A phenylalanine on one of the target's helices lies amid the binding site, part of a hydrophobic patch bordered by charged side chains. The target is a polymerase beta nucleotidyltransferase domain-containing protein from Candidatus Uhrbacteria, and the binder is a nanobody. All structures and effects on binding here are computed from a model of the interface, not measured.

Target sequence: MKRDVILDSIRRLIQSELPEAEESYLFGSWAKGSAVPTSDIDIAVAGQCLLDEKKISSLRRLLETIPTLRKIDLIDLGRVDAAFREEILKHAKPL

Starting nanobody: EVQLVESGGGVVQPGGSLRLSCVASRIDVEDYFMAWYRQTPGNQRDWLATITGSGLIFYADSVKGRFTVSRDNAKNTVYLQMNSLRPEDTALYYCRDYNEQYWGQGTLVTVSS

The predicted pose of the binder on its target:
């Protein structure tokens, strides 16, 4: 499955299930361009306010329905420490 | 409900090493963002390191090169290998599950000569 199709599917699920996420980012090997065919996909989201945990959990389950063998990791930047957030964002790219 | 149990703390001389363990229940550590923190009395918990579900690892500047995170998915355990320990590493060490925002009870590390 092609990278662009997977990313489009992720964007659509975020928009439909978590519209409060005003920002979404790709990070890790996919953002750095060092991904191999088996590389997992790292996604970060953020809203103006803390995002609803139940919506985050539901979105994680829906992301598993995307037809790829790669794991899709999702984290809410509103729930991480500033130092960790800065490390994530150093090489992150808008999704 | 998620439970996280830290162990491996103890008393060690400066320059020594310790390996901390965090055993998780009700979650698979390979699917979650798992982190290590430490806290001294009267201070906020300091973030030290995170391992993502994908295995990507982030470290705070204060511990880079001295601490290493790893995990064993079969044992559902995350580790913190601490080398070249200093007196200022004395603290209560916690693991955290970012996805469910759960904390363990902590394990005490004392570095003193």
């Amino acid at each position: 499955m092609k990278r662009d199709v997977i990313l489009d599917s992720i964007r659509r699920l975020i928009q439909s299930e978590l519209p409060e996420a005003e920002e979404s980012y790709l990070f890790g090997s996919w953002a750095k361009g060092s991904a191999v065919p088996t590389s997992d996909i790292d996604i970060a989201v953020a809203g103006q306010c803390l995002l609803d945990e139940k919506k985050i959990s539901s979105l994680r389950r829906l992301l598993e329905t995307i037809p790829t063998l790669r794991k899709i990791d999702l984290i809410d930047l509103g729930r991480v420490d500033a130092a960790f957030r800065e490390e994530i964002l150093k090489h992150a790219k808008p999704l | 409900e998620v439970q996280l149990v830290e162990s491996g703390g103890g008393v060690v001389q400066p320059g020594g090493s310790l390996r901390l363990s965090c055993v998780a229940s009700r979650i698979d550590v390979e699917d979650y963002f798992m982190a290590w923190y430490r806290q001294t009395p009267g201070n906020q918990r300091d973030w030290l390191a995170t391992i993502t579900g994908s295995g990507l690892i982030f470290y705070a500047d204060s511990v880079k090169g001295r601490f290493t995170v790893s995990r064993d998915n079969a044992k559902n355990t995350v580790y913190l290998q601490m080398n070249s320990l200093r007196p200022e590493d004395t603290a209560l060490y916690y693991c955290r599950d970012y996805n469910e925002q759960y904390w363990g009870q902590g394990t005490l590390v004392t570095v003193s000569s």

Numbering is sequential along each chain, and residues belong to the nanobody unless marked as the target's. Each candidate edits the incumbent, the best design so far.

## Candidate 1

Problem: What happens when a CDR1 aromatic ring becomes a small amide?

Solution: F33N is predicted to leave binding about the same. F33 rests against target F27, D73 and I75, whereas asparagine keeps only the isoleucine contact. The backbone hydrogen bonds from G53 and S54 to target D73 also disappear. Why these losses cost so little is unclear. The starting design remains the incumbent.

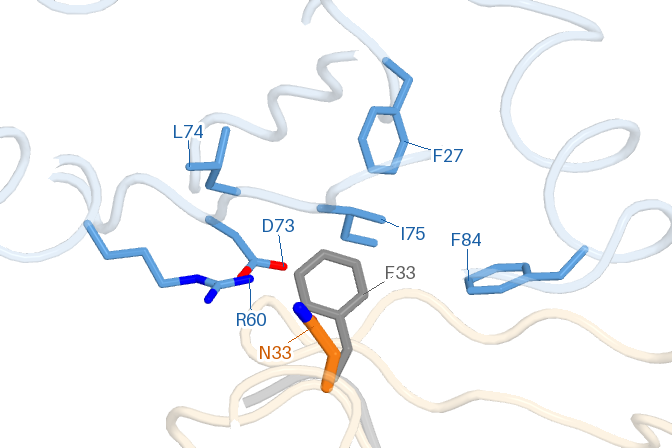
F33N, with the old side chain gray, the new one orange, and target residues including F27, D73 and I75 blue. Only one of the repeated predictions is pictured each time, with dashes for its possible hydrogen bonds; some don't hold up in repeat predictions, and the text doesn't count them.

## Candidate 2

Problem: How does proline fare late in CDR3?

Solution: Q101P makes little difference to predicted binding and is not kept. Glutamine only grazes target E53 and R79, so probably little is lost when proline makes no lasting contact.

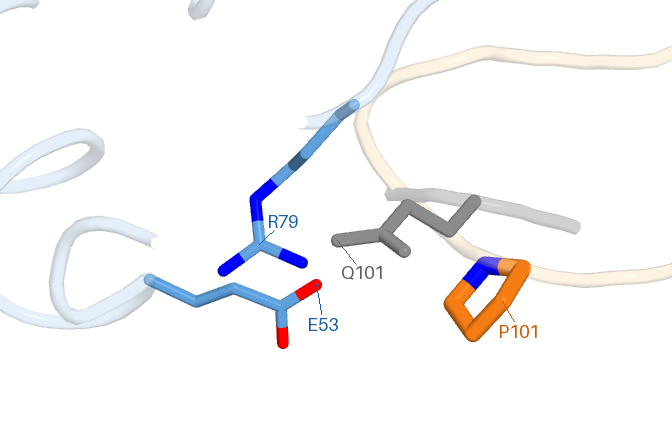
Q101P beside target E53 and R79.

## Candidate 3

Problem: What does an extra methyl group do to a CDR2 serine?

Solution: S54T is predicted to improve binding. Serine touches target D40 and hydrogen-bonds to target D42 and, through its backbone, target D73. Threonine keeps all this, adds a hydrogen bond to target D73, and fits against target D42, K71 and D73. It seems to fill this polar patch better while retaining a hydroxyl. This candidate becomes the incumbent.

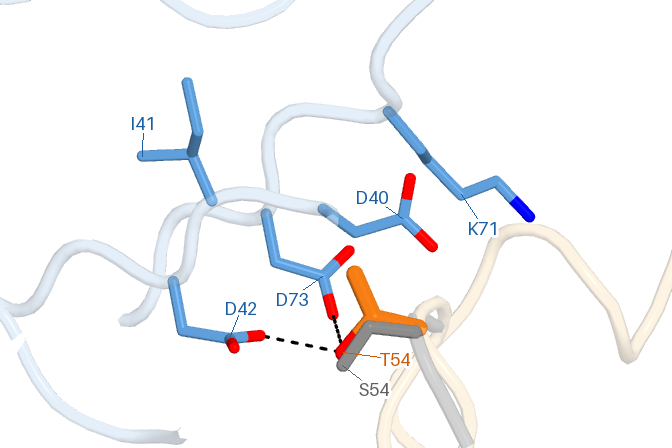
S54T among target D40, D42, K71 and D73.

## Candidate 4

Problem: What if the nearby leucine becomes aromatic?

Solution: L56F is predicted to impair binding, so leucine stays. L56 lies against target F27 and D42, while phenylalanine meets target G28, S29 and K32 instead, and T54 loses a hydrogen bond to target D73. The ring may be too bulky for leucine's spot.

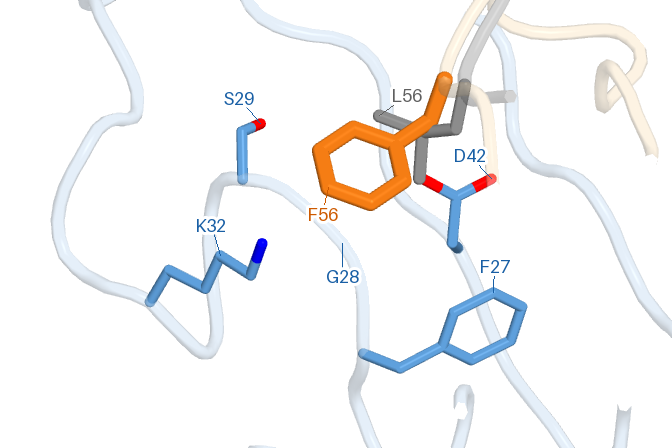
L56F with target F27, G28, S29, K32 and D42.

## Candidate 5

Problem: How does asparagine at position 33 behave with T54 present?

Solution: This time F33N is predicted to improve binding, and it is carried forward. Asparagine gives up the ring's contacts with target F27 and L74, stays against target I75 and hydrogen-bonds to target D73. T54 loses its hydrogen bonds to that aspartate, while R96 gains one to the backbone of target R79. Only S54T separates this candidate from the first, so the value of N33 appears to depend on position 54.

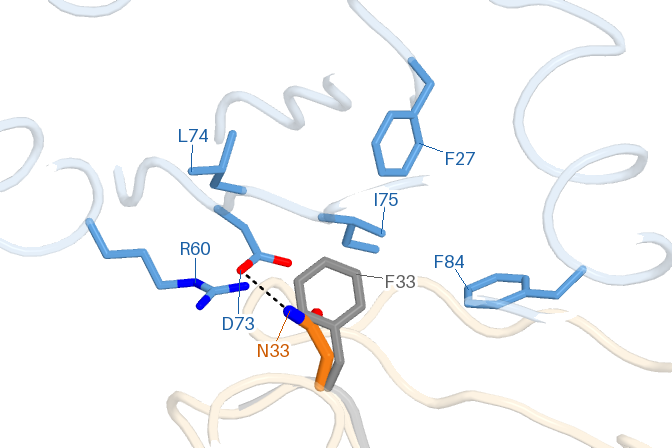
F33N near target F27, D73, L74 and I75.

## Candidate 6

Problem: What does glutamate do in CDR3, opposite target R60?

Solution: N99E is predicted to impair binding severely and is dropped. A salt bridge to target R60 replaces asparagine's backbone hydrogen bond, but the new charge also sits near target D73, which loses its hydrogen bonds from N33 and G53. Disturbing that network may outweigh the salt bridge.

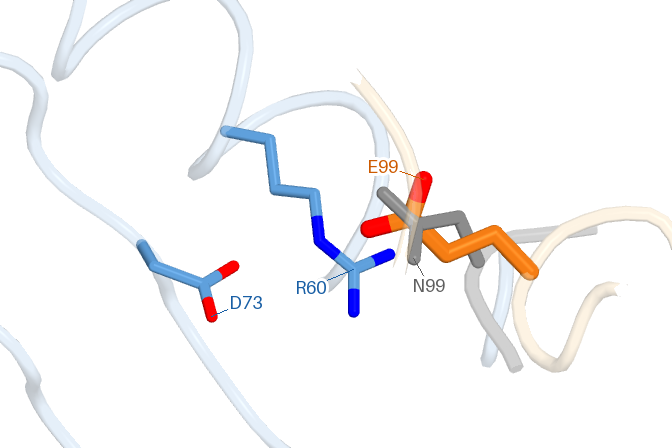
N99E with target R60 and D73.

## Candidate 7

Problem: What follows from shrinking a CDR3 tyrosine to serine?

Solution: Predicted binding is greatly impaired by Y98S. Tyrosine covers target V80 and F84, hydrophobic surface that serine is probably too short to reach. The variant cannot be placed reliably on the target, so its contacts are unknown. Y98 stays.

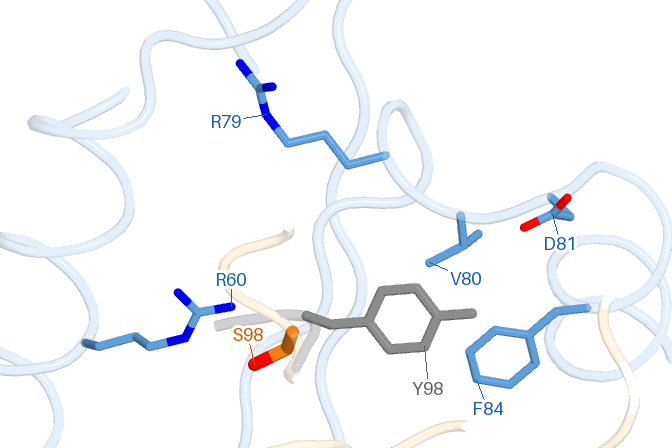
Y98S laid onto the incumbent's pose, near target V80, D81 and F84.

## Candidate 8

Problem: What if a CDR2 threonine trades its hydroxyl for a methyl?

Solution: T52V is predicted to impair binding sharply, and the incumbent stands. Both side chains only brush target D42, D73 and I75, with valine also skimming target F84. Elsewhere, G53 and R96 lose hydrogen bonds to target D73 and R79 respectively, and L56 leaves target D42. The hydroxyl may help hold the loop in shape.

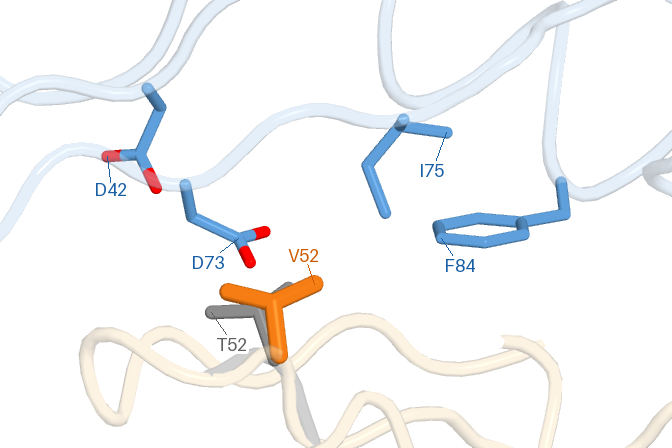
T52V near target D42, D73, I75 and F84.

## Candidate 9

Problem: How does the shorter acid fare at position 99?

Solution: N99D is predicted to impair binding, though less than glutamate, and is set aside. Aspartate forms a salt bridge with target R60 in place of the backbone hydrogen bond, and R96 gains a salt bridge with target D81. These pairings may not repay the cost of stripping water from a charge.

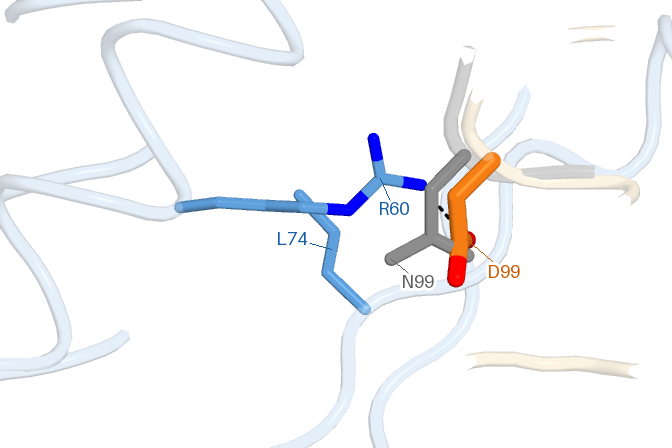
N99D with target R60 and L74.

## Candidate 10

Problem: What comes of replacing the CDR1 tyrosine with histidine?

Solution: Y32H is predicted to improve binding and joins the incumbent. Neither residue touches the target consistently, so the contacts do not explain the gain.

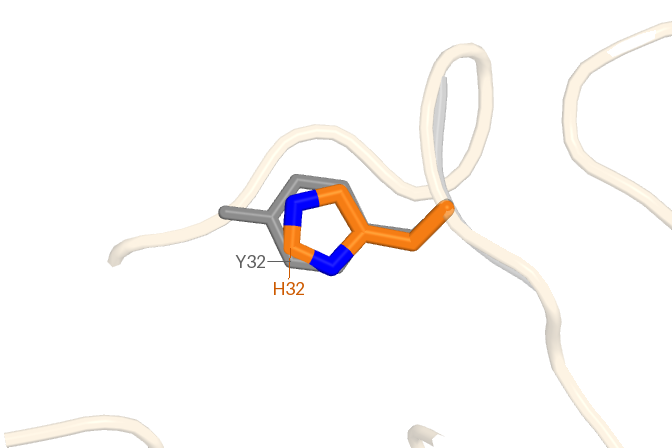
Y32H, with no target residue close enough to draw.

## Candidate 11

Problem: Does a neutral, branched side chain suit position 99?

Solution: With N99T, predicted binding is heavily impaired. Asparagine leans on target R60, but threonine hardly reaches it, and G53 loses its backbone hydrogen bond to target D73. Taken with the two acids, this suggests that both shape and neutrality matter here. N99 is retained.

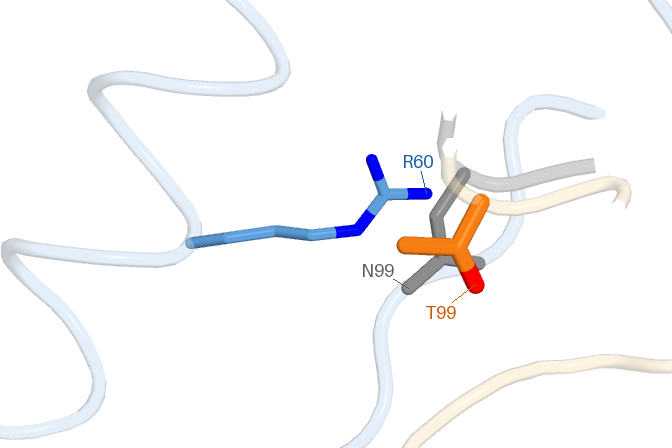
N99T beside target R60.

## Candidate 12

Problem: What if position 101 has no side chain?

Solution: Q101G leaves predicted binding essentially unchanged and is not adopted. Glycine gives up glutamine's faint contacts with target E53 and R79, which again look dispensable.

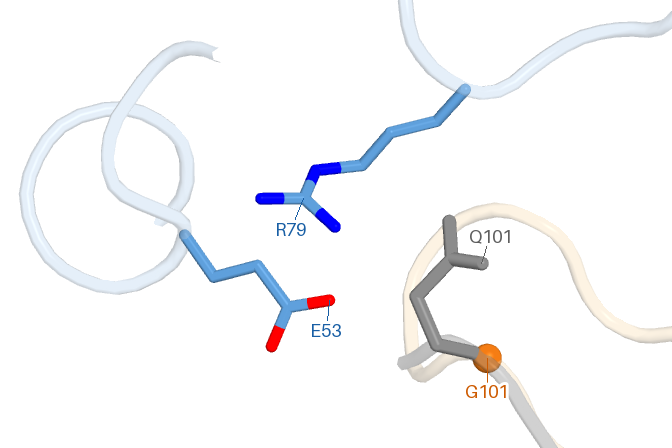
Q101G near target E53 and R79.

## Candidate 13

Problem: How does lysine compare with the phenylalanine in CDR2?

Solution: F58K is predicted to impair binding drastically, so F58 remains. The ring nestles among target F27, F84, E87 and I88, whereas the lysine variant finds no dependable binding position. A flexible, charged chain is probably a poor match for this largely hydrophobic surface.

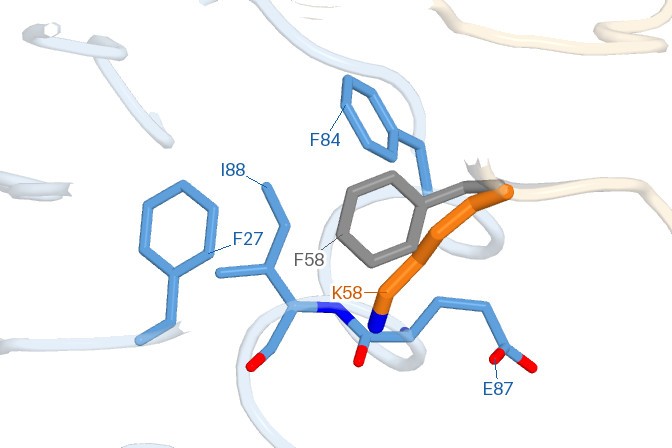
F58K laid onto the incumbent's pose, with target F27, F84, E87 and I88.

## Candidate 14

Problem: What happens when a CDR1 aspartate becomes threonine?

Solution: Predicted binding holds roughly steady with D31T. The salt bridge to target K71 disappears, as do backbone hydrogen bonds to that lysine from E30 and G53, and threonine makes no stable contact. These links may be worth little because water competes for them. The incumbent keeps D31.

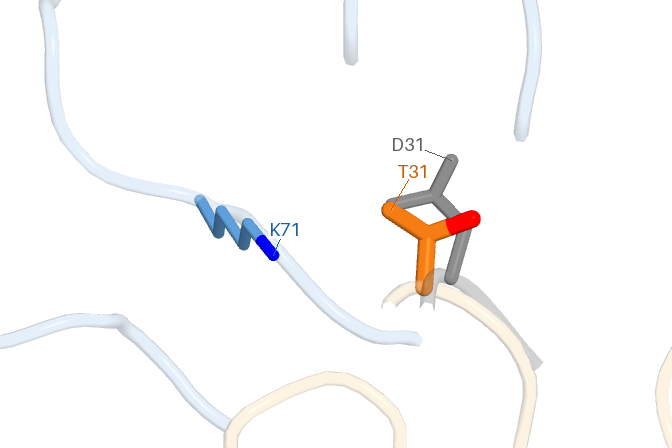
D31T beside target K71.

## Candidate 15

Problem: What does a negative charge do at position 101?

Solution: Q101D is predicted to impair binding and is discarded. Where glutamine made only glancing contact, aspartate puts its charge near target E53. Since proline and glycine are tolerated, repulsion is the likely cause.

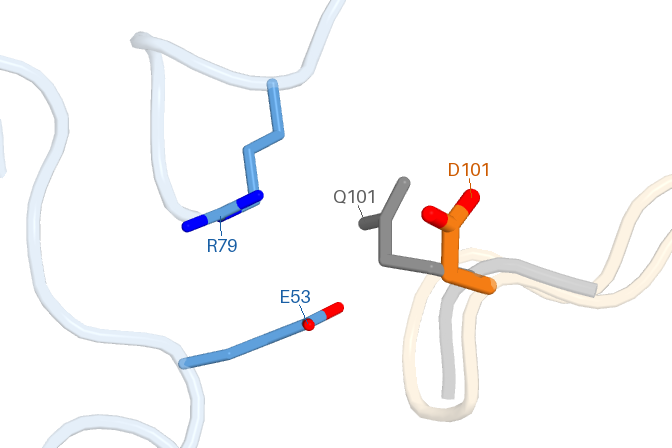
Q101D with target E53 and R79.

## Candidate 16

Problem: What if the CDR3 arginine becomes aromatic?

Solution: R96F has no clear effect on predicted binding. The hydrogen bond to the backbone of target R79 goes, and phenylalanine finds no regular partner. New contacts of W47 with target E87 and T54 with target D73 may compensate. The incumbent is unchanged.

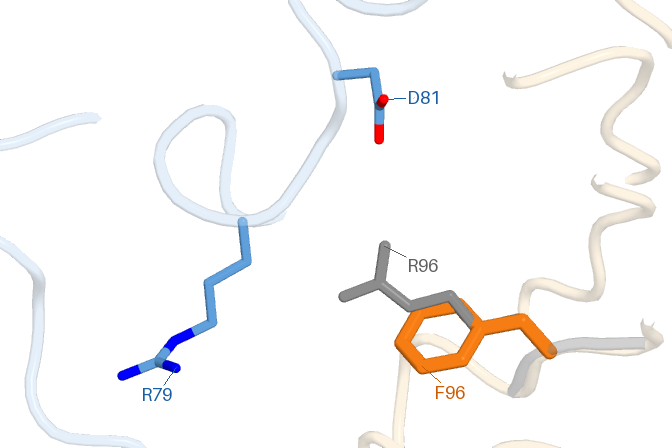
R96F near target R79 and D81.

## Candidate 17

Problem: How does leucine compare with asparagine at position 33?

Solution: N33L is predicted to impair binding by a wide margin and is rejected. Leucine touches target I75 and F84 but cannot make asparagine's hydrogen bond to target D73, and R96 loses its bond to target R79. Phenylalanine also lacks an amide yet matches asparagine in the starting design, so leucine's branched shape may contribute too.

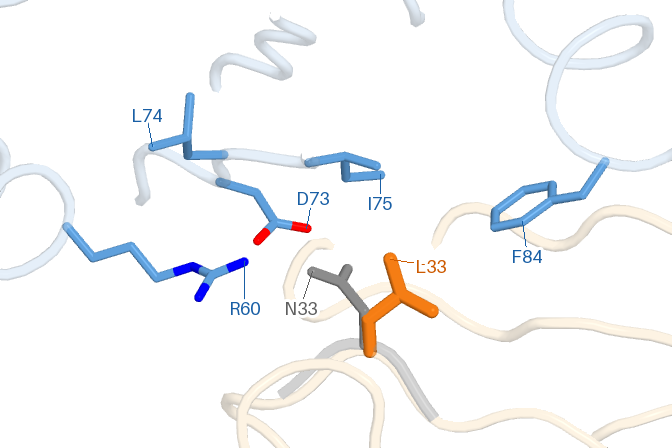
N33L among target D73, I75 and F84.

## What the target wants

The best design carries Y32H/F33N/S54T and is predicted to bind far better than the start.

Final nanobody: EVQLVESGGGVVQPGGSLRLSCVASRIDVEDHNMAWYRQTPGNQRDWLATITGTGLIFYADSVKGRFTVSRDNAKNTVYLQMNSLRPEDTALYYCRDYNEQYWGQGTLVTVSS

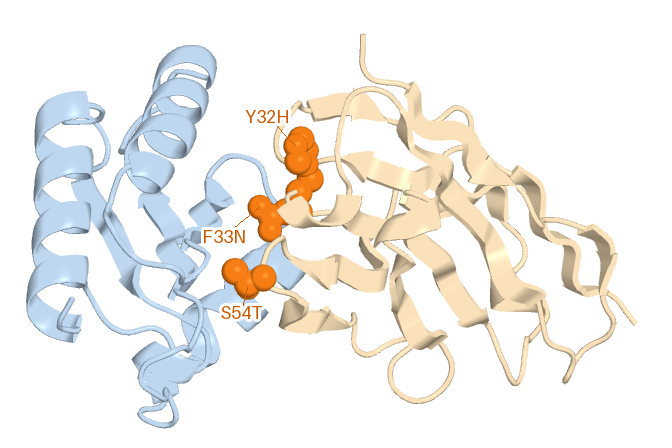
The final complex, with the target pale blue, the nanobody pale orange and the Y32H/F33N/S54T side chains as orange spheres.

The predictions favor aromatic rings at positions 58 and 98 over the hydrophobic patch around target F84. W47 and T50 also touch that patch, and Y37 hydrogen-bonds to target D81, but these positions are untested. Near target D42 and D73, small, neutral hydrogen-bonding side chains are preferred: threonine at 52 and 54, and asparagine at 33 once T54 is present. Leucine suits position 56, asparagine suits 99, and histidine is favored at 32 without steady contact.

Positions 31, 96 and 101 tolerate some change. The predictions argue against acids at 99 or 101, threonine at 99, leucine at 33, valine at 52, phenylalanine at 56, and trading the rings at 58 and 98 for charged or small polar side chains.